The target is a DUF2384 domain-containing protein from Chromatiaceae. Its binding site is mostly helical, with a patch of alanines and a proline bordered by arginines.

Target sequence: MTAQPRLFSPKVLPMAPGAQPPGSQGDGVLEQLGLPAERAELVAEIRLGFPVVVVERLVNALQLPQHLLLRIARIAPATLARRRRTPDARLSPDESDRLYQIASTFRNAVALFEGDAAAAAGWLKEPAKALGGVAPIELLDTGAGAAEVSDLIGRLEHGVYA

Starting minibinder, 90 residues: MSKLKWTEEFDDALVDLLKGGDFKKFAKVFAKKQGGSEKDIEELAKILVEEGKKSKNPEEARKRASKNKFVKKMRKKYDFVEILMDLLLF

A model of the two together, with the target as the first chain:
Amino acid sequence: MTAQPRLFSPKVLPMAPGAQPPGSQGDGVLEQLGLPAERAELVAEIRLGFPVVVVERLVNALQLPQHLLLRIARIAPATLARRRRTPDARLSPDESDRLYQIASTFRNAVALFEGDAAAAAGWLKEPAKALGGVAPIELLDTGAGAAEVSDLIGRLEHGVYA
Amino acid sequence: MSKLKWTEEFDDALVDLLKGGDFKKFAKVFAKKQGGSEKDIEELAKILVEEGKKSKNPEEARKRASKNKFVKKMRKKYDFVEILMDLLLF
């Protein structure tokens, strides 16, 4: 057994098999994470709990240190480690809903940057004056913070600069 | 941000630390990935785990840990102290 991929984790691609890069409107971002894009299926998946692999895929998409993503999503690192040992392990519904909040904000940022996922990920990580000097990603730990980031994205899309 | 790479060895060390208190094993594995003194990391981990146990939530635990003299000293010495707080305090 090596120090690389976990023995009990499936081999995980950075994106779901067959996924395409996001389109200019951020379409395809959820599919790249292996999540359904259709609303009813997405809600059902959140209630069931996302597969643990979604964490790694989101880490890769955001180019974010995993420990930071786990803090923002309030996923205990040791709990995740234990889940990785179990085939078919899933996150809790609450954890999944928080990950979806982050992922959907990322999708909206990708749309803001016209499909440039790297630029969107970079923007989420840089302190913004419009947010009181806090990086957008740091505000995604609450619904209120996520709403503030969404409002900022909307203002930027319509030419109202912060 | 430090580039802590997740491995099965690291996952196991983290679980063993929080389940059974194997601070020396965790410190060795963490130092292998991030550098720094195993002794410093072991002491940091003991303090952080204790603060996590005493606190009702991660925010309180982080506030308490941030006031600890040794933690303050180590924050000036190592960038990875923030990583340890994220790992051990939620």

At the start, binder helix 1 lies against target P77, A78 and A81 and reaches target R82, R84 and R85, while binder helix 6 meets target H67 and R71. All structures and outcomes here are computed, not measured. Each design mutates the incumbent, the best binder so far, and residues belong to the binder unless marked as the target's.

## Design 1: T7H

What is the net effect of T7H on binding?

Prediction: Essentially none is expected, so the starting design remains the incumbent. Neither side chain at this loop position holds a steady target contact. The pose shifts, with W6 leaving target Q66 and joining F10 against target L7.

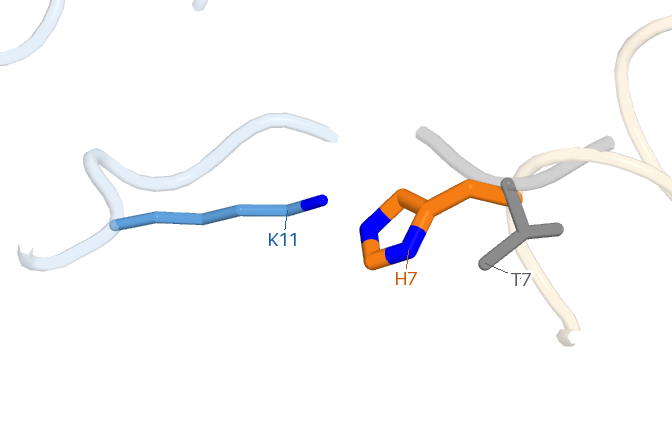
T7H near target K11, with the old binder laid onto the new pose (old side chain gray, new orange, target residues blue). In every panel, a dashed line is a polar contact in that particular model; some don't hold up in repeat predictions, and the text doesn't count them.

## Design 2: W6M

Is W6M worth pursuing?

Prediction: No, it is modelled to bind worse. Loop residue W6 rests against target Q66, L70 and R84, whereas the mutant cannot be placed with confidence. A slim, flexible methionine probably cannot replace the broad ring.

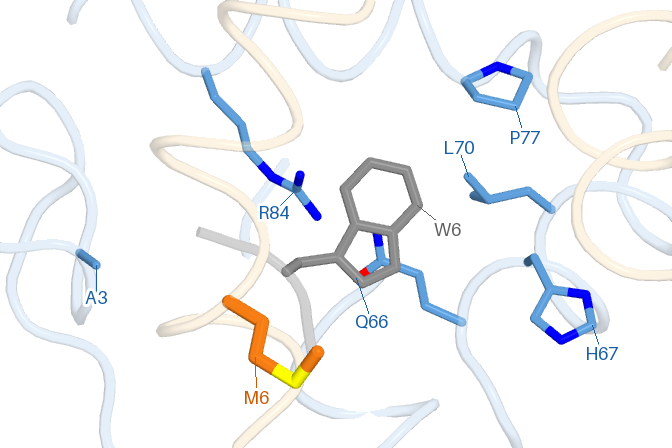
W6M laid onto the earlier pose, with target Q66, L70, P77 and R84.

## Design 3: D86Q

Would you keep D86Q or drop it?

Prediction: Drop it; predicted binding suffers. On helix 6, D86 lies against target H67 and R71, hydrogen-bonding to the first and forming a salt bridge with the second. The mutant has no reliable pose. Glutamine can hydrogen-bond but is neutral, which suggests that the charge matters.

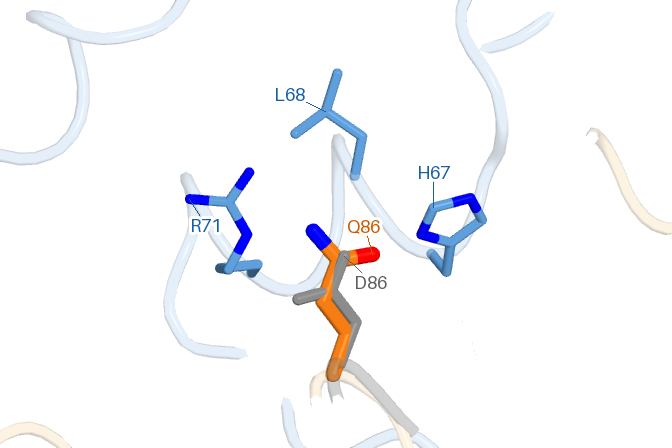
D86Q laid onto the earlier pose, with target H67, L68 and R71.

## Design 4: L18V

What does L18V do to binding overall?

Prediction: It brings a large computed gain and becomes the incumbent. On helix 1, L18 only grazes target A78, but V18 packs against it, and V15 adds contacts with target A81 and R85. The shorter side chain may let the helix settle closer.

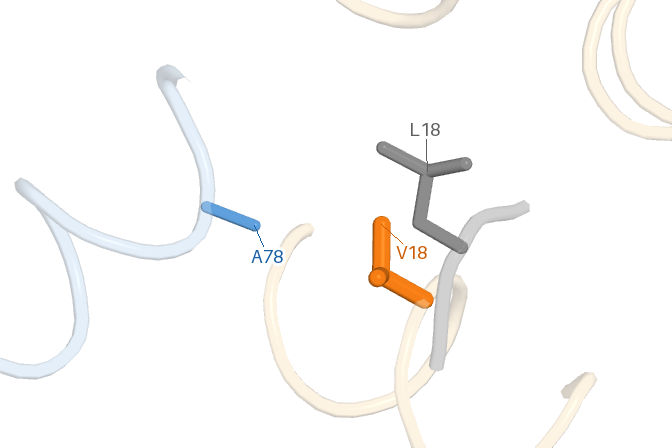
L18V beside target A78.

## Design 5: V15A

Does V15A merit pursuing?

Prediction: No, weaker binding is expected. V15 touches target A81, R82 and R85, and alanine reaches only the first two. D16 gains a salt bridge to target R85 and K19 meets target R82, but these apparently do not repay the lost nonpolar packing.

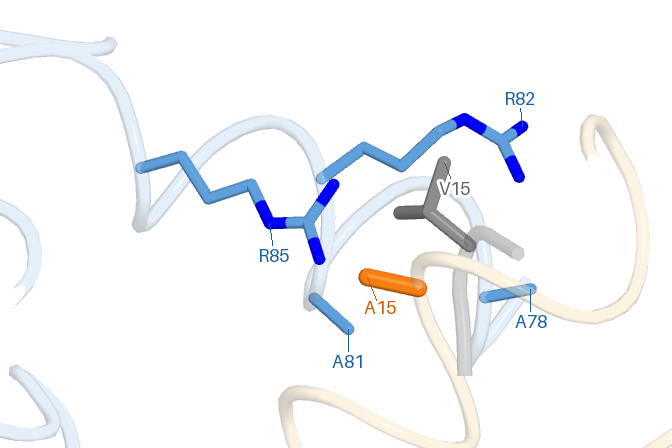
V15A with target A78, A81, R82 and R85.

## Design 6: K3D/K19Y

Should K3D/K19Y be kept or dropped?

Prediction: Keep it; modelled binding improves, and both mutations enter the incumbent. On helix 1, K19 puts a positive charge near target R82. Tyrosine instead lies against target A78 and R82 and hydrogen-bonds to target T79 and R82, while D16 gains a salt bridge to target R85. Loop position 3 has no steady contact either way, so position 19 is the likelier cause, though it is not isolated here.

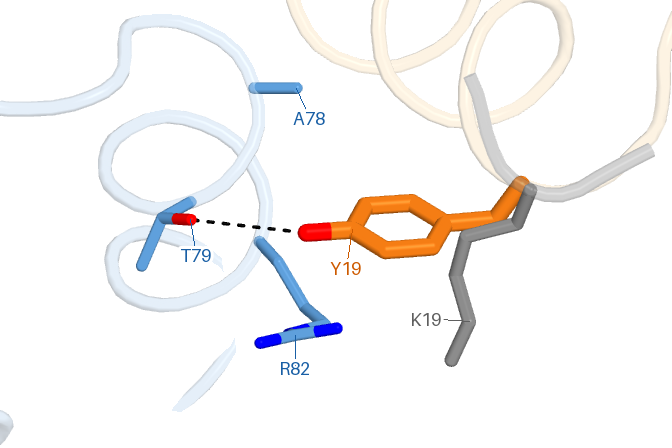
K19Y with target A78, T79 and R82.

## Design 7: V15W

What is the net effect of V15W?

Prediction: A large loss in computed binding, so the incumbent stands. Valine fits against target A81, R82 and R85, but tryptophan leaves the binder without a dependable placement. Since alanine also loses, this spot seems to need an intermediate size.

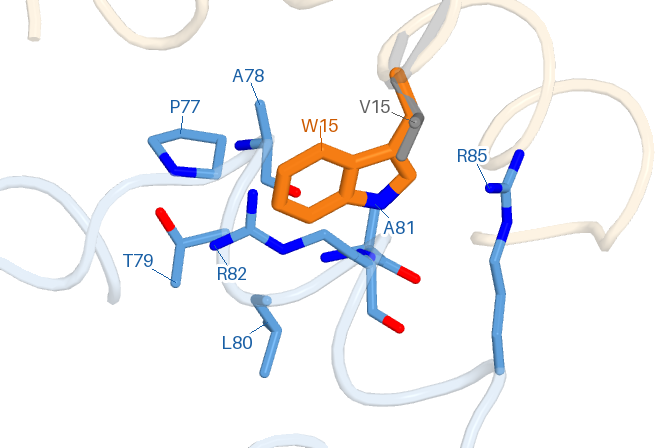
V15W laid onto the earlier pose, with target A78, A81, R82 and R85.

## Design 8: V15F/F90W

Is V15F/F90W worth taking further?

Prediction: No, it is predicted to bind far worse. F15 retains valine's partners, but the pose shifts and W6 loses target P77. The terminal F90 spans target R74, I75, A76 and P77, of which W90 keeps only A76. Either enlargement could be spoiling the fit.

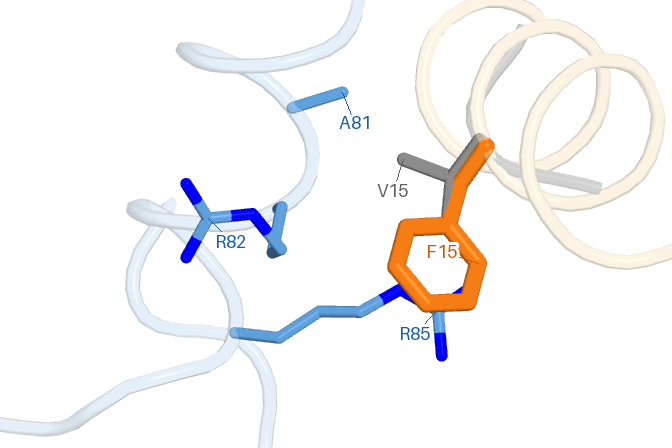
V15F with target A81, R82 and R85, the old binder laid onto the new pose.

## Design 9: D11M/R62E/F90Y

Would you keep or drop D11M/R62E/F90Y?

Prediction: Drop it; modelled binding suffers badly, and no trustworthy pose emerges. On helix 1, D11 touches target A81 and forms a salt bridge with target R84, which methionine cannot do. F90Y adds a hydroxyl to the ring lying along target R74 to P77. R62E, on helix 4, should relieve repulsion from target R71, but the individual effects cannot be separated.

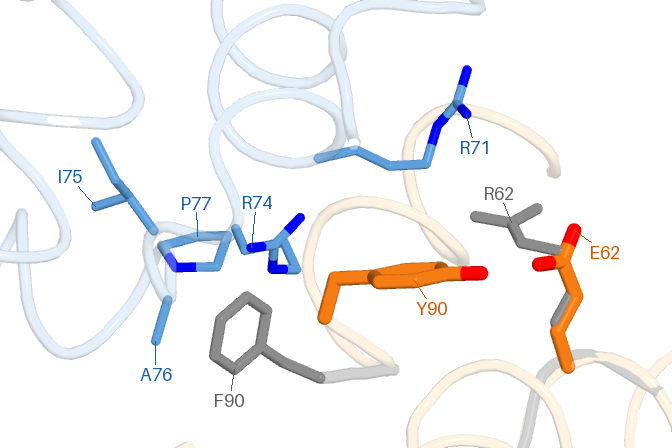
F90Y and R62E laid onto the earlier pose, with target R71 and R74 to P77.

## Design 10: S2R/Y19E/S37E

On balance, how does S2R/Y19E/S37E affect binding?

Prediction: A net gain is expected, and all three mutations are carried forward. The pose shifts as E19 trades tyrosine's packing and hydrogen bonds for a salt bridge with target R82. Loop positions 2 and 37 make no steady target contact before or after, so charge pairing is a plausible explanation.

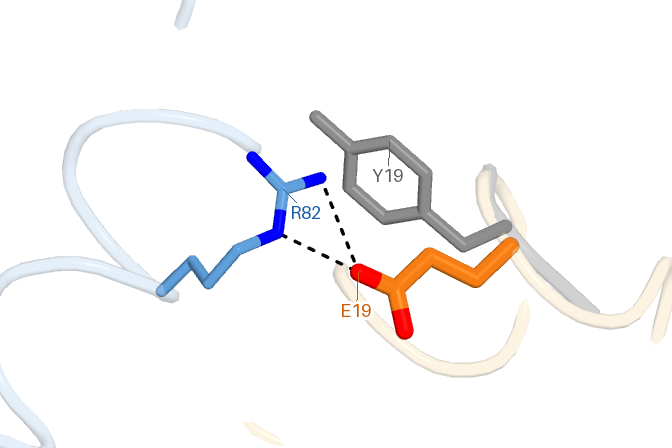
Y19E with target R82, the old binder laid onto the new pose.

## Design 11: E19Y

Is the reversion E19Y worth pursuing?

Prediction: No, computed binding is worse, so E19 stays. In a shifted pose, tyrosine regains its contacts with target A78, T79 and R82 at the cost of the salt bridge. This isolates position 19 and supports crediting glutamate for the previous gain.

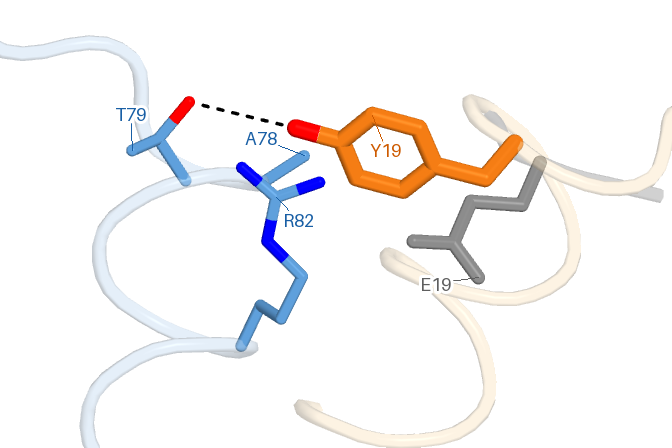
E19Y with target A78, T79 and R82.

## Design 12: L14Y

Should L14Y stay or go?

Prediction: It should go; predicted binding falls sharply. On helix 1, L14 covers target P77 and A78, while the mutant finds no convincing pose. A larger ring with a polar tip probably suits this nonpolar patch poorly.

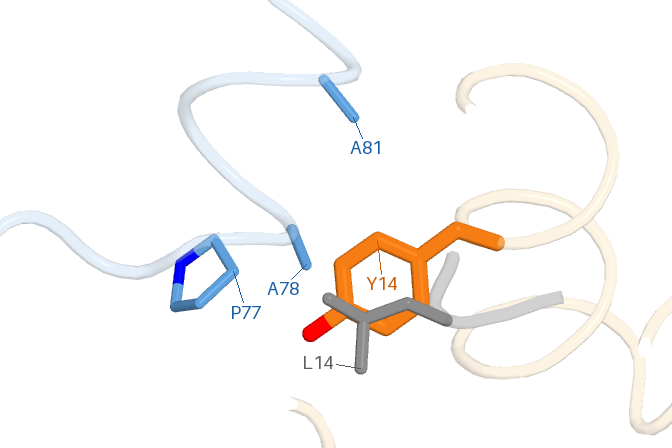
L14Y with target P77, A78 and A81.

## Design 13: W6E/D11I/I83A

What net change follows from W6E/D11I/I83A?

Prediction: A large loss in modelled binding, so none is retained. In the incumbent, W6 meets target Q66, L70 and P77, D11 pairs with target R84, and I83 on helix 6 leans on target H67. The mutant's placement is uncertain. Losing the ring, the charge or the bulk could each contribute.

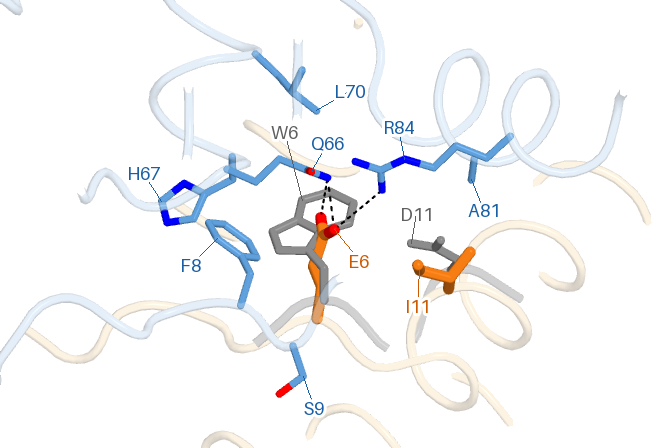
W6E and D11I with target Q66, L70, A81 and R84.

## Design 14: K5A

Does K5A deserve further work?

Prediction: No, it is expected to bind worse. Neither residue at this loop position steadily touches the target. The pose shifts and W6 exchanges target P77 for target R84, but the contacts do not clearly explain the loss.

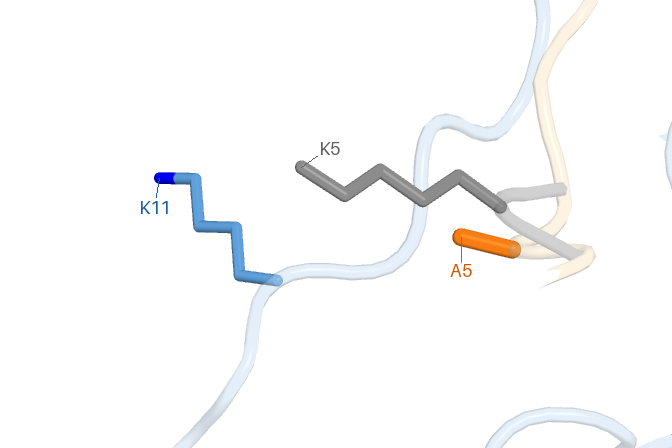
K5A with target K11.

## Design 15: W6M/E8K/D11I

Would you retain W6M/E8K/D11I or discard it?

Prediction: Discard it; computed binding is far worse, with no reliable pose. It removes both the ring against target Q66, L70 and P77 and the acid paired with target R84. E8, on helix 1, has no steady contact to lose. W6M alone is unfavorable in design 2, but its share here is unknown.

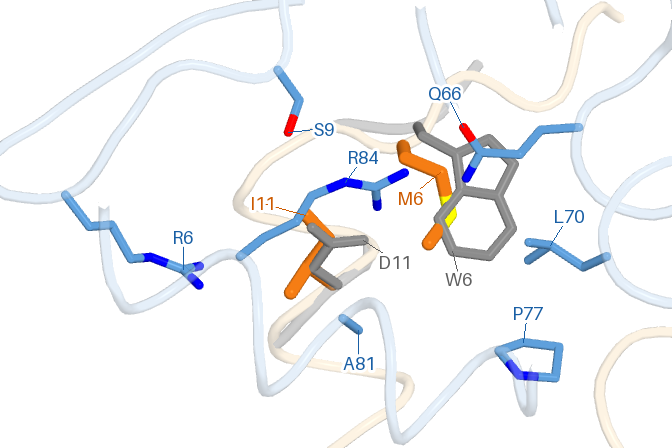
W6M and D11I laid onto the earlier pose, with target Q66, L70, P77, A81 and R84.

## Design 16: D16E/R62Q

What is the overall effect of D16E/R62Q?

Prediction: Modelled binding is about the same, and the incumbent stands. D16 only brushes target R85, and R62 sits near the like-charged target R71. In the shifted pose, neither replacement makes a steady contact. Both interactions may be minor, or the changes may cancel.

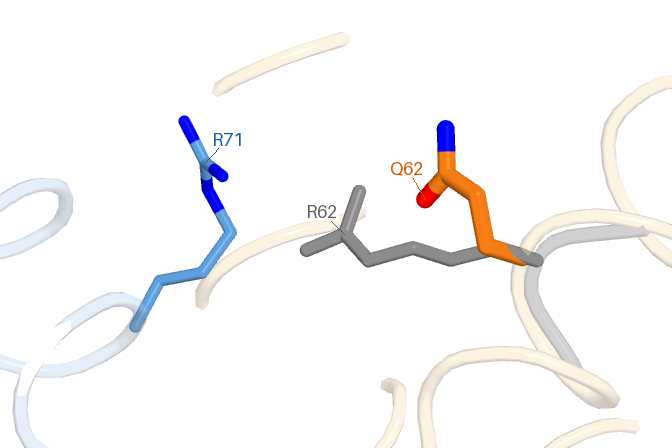
R62Q with target R71.

## Design 17: T7I/V15E

Is T7I/V15E worth pursuing?

Prediction: No, far weaker binding is predicted, and the binder cannot be confidently placed. T7 only skims target M1, whereas V15 nestles against target A81, R82 and R85. Glutamate may be too polar for that spot despite the arginines, though it is not tested alone.

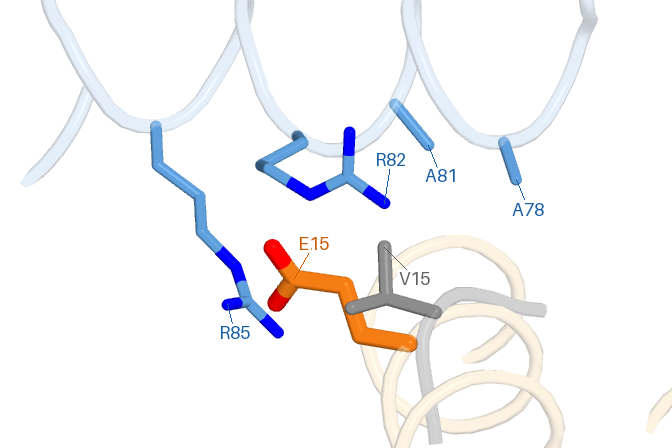
V15E laid onto the earlier pose, with target A78, A81, R82 and R85.

## What this target wants

The best of the series is design 10, which carries S2R/K3D/L18V/K19E/S37E relative to the start and is predicted to bind far better.

Final sequence: MRDLKWTEEFDDALVDLVEGGDFKKFAKVFAKKQGGEEKDIEELAKILVEEGKKSKNPEEARKRASKNKFVKKMRKKYDFVEILMDLLLF

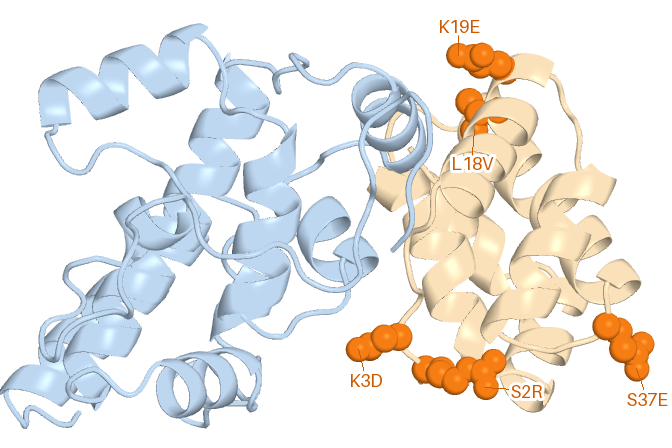
The final complex, with the target pale blue, the binder pale orange and side chains that differ from the start as orange spheres.

The predictions favor a compact nonpolar face on helix 1, with L14, V15 and V18 covering target P77, A78 and A81. Around it they favor acids facing arginines: D11 with target R84, D12 with target R85, E19 with target R82 and D86 with target R71. Single mutations support E19 and D86, while D11 changes only in combinations and D12 is untested.

The aromatic W6 and F90 and the aliphatic I83 and L87 complete the modelled interface, though only W6 is tested alone. The predictions argue against large rings at positions 14 and 15, alanine at 15, methionine at 6 and neutralizing D86. They also favor keeping K5, a reminder that a residue without steady target contacts is not always free to change.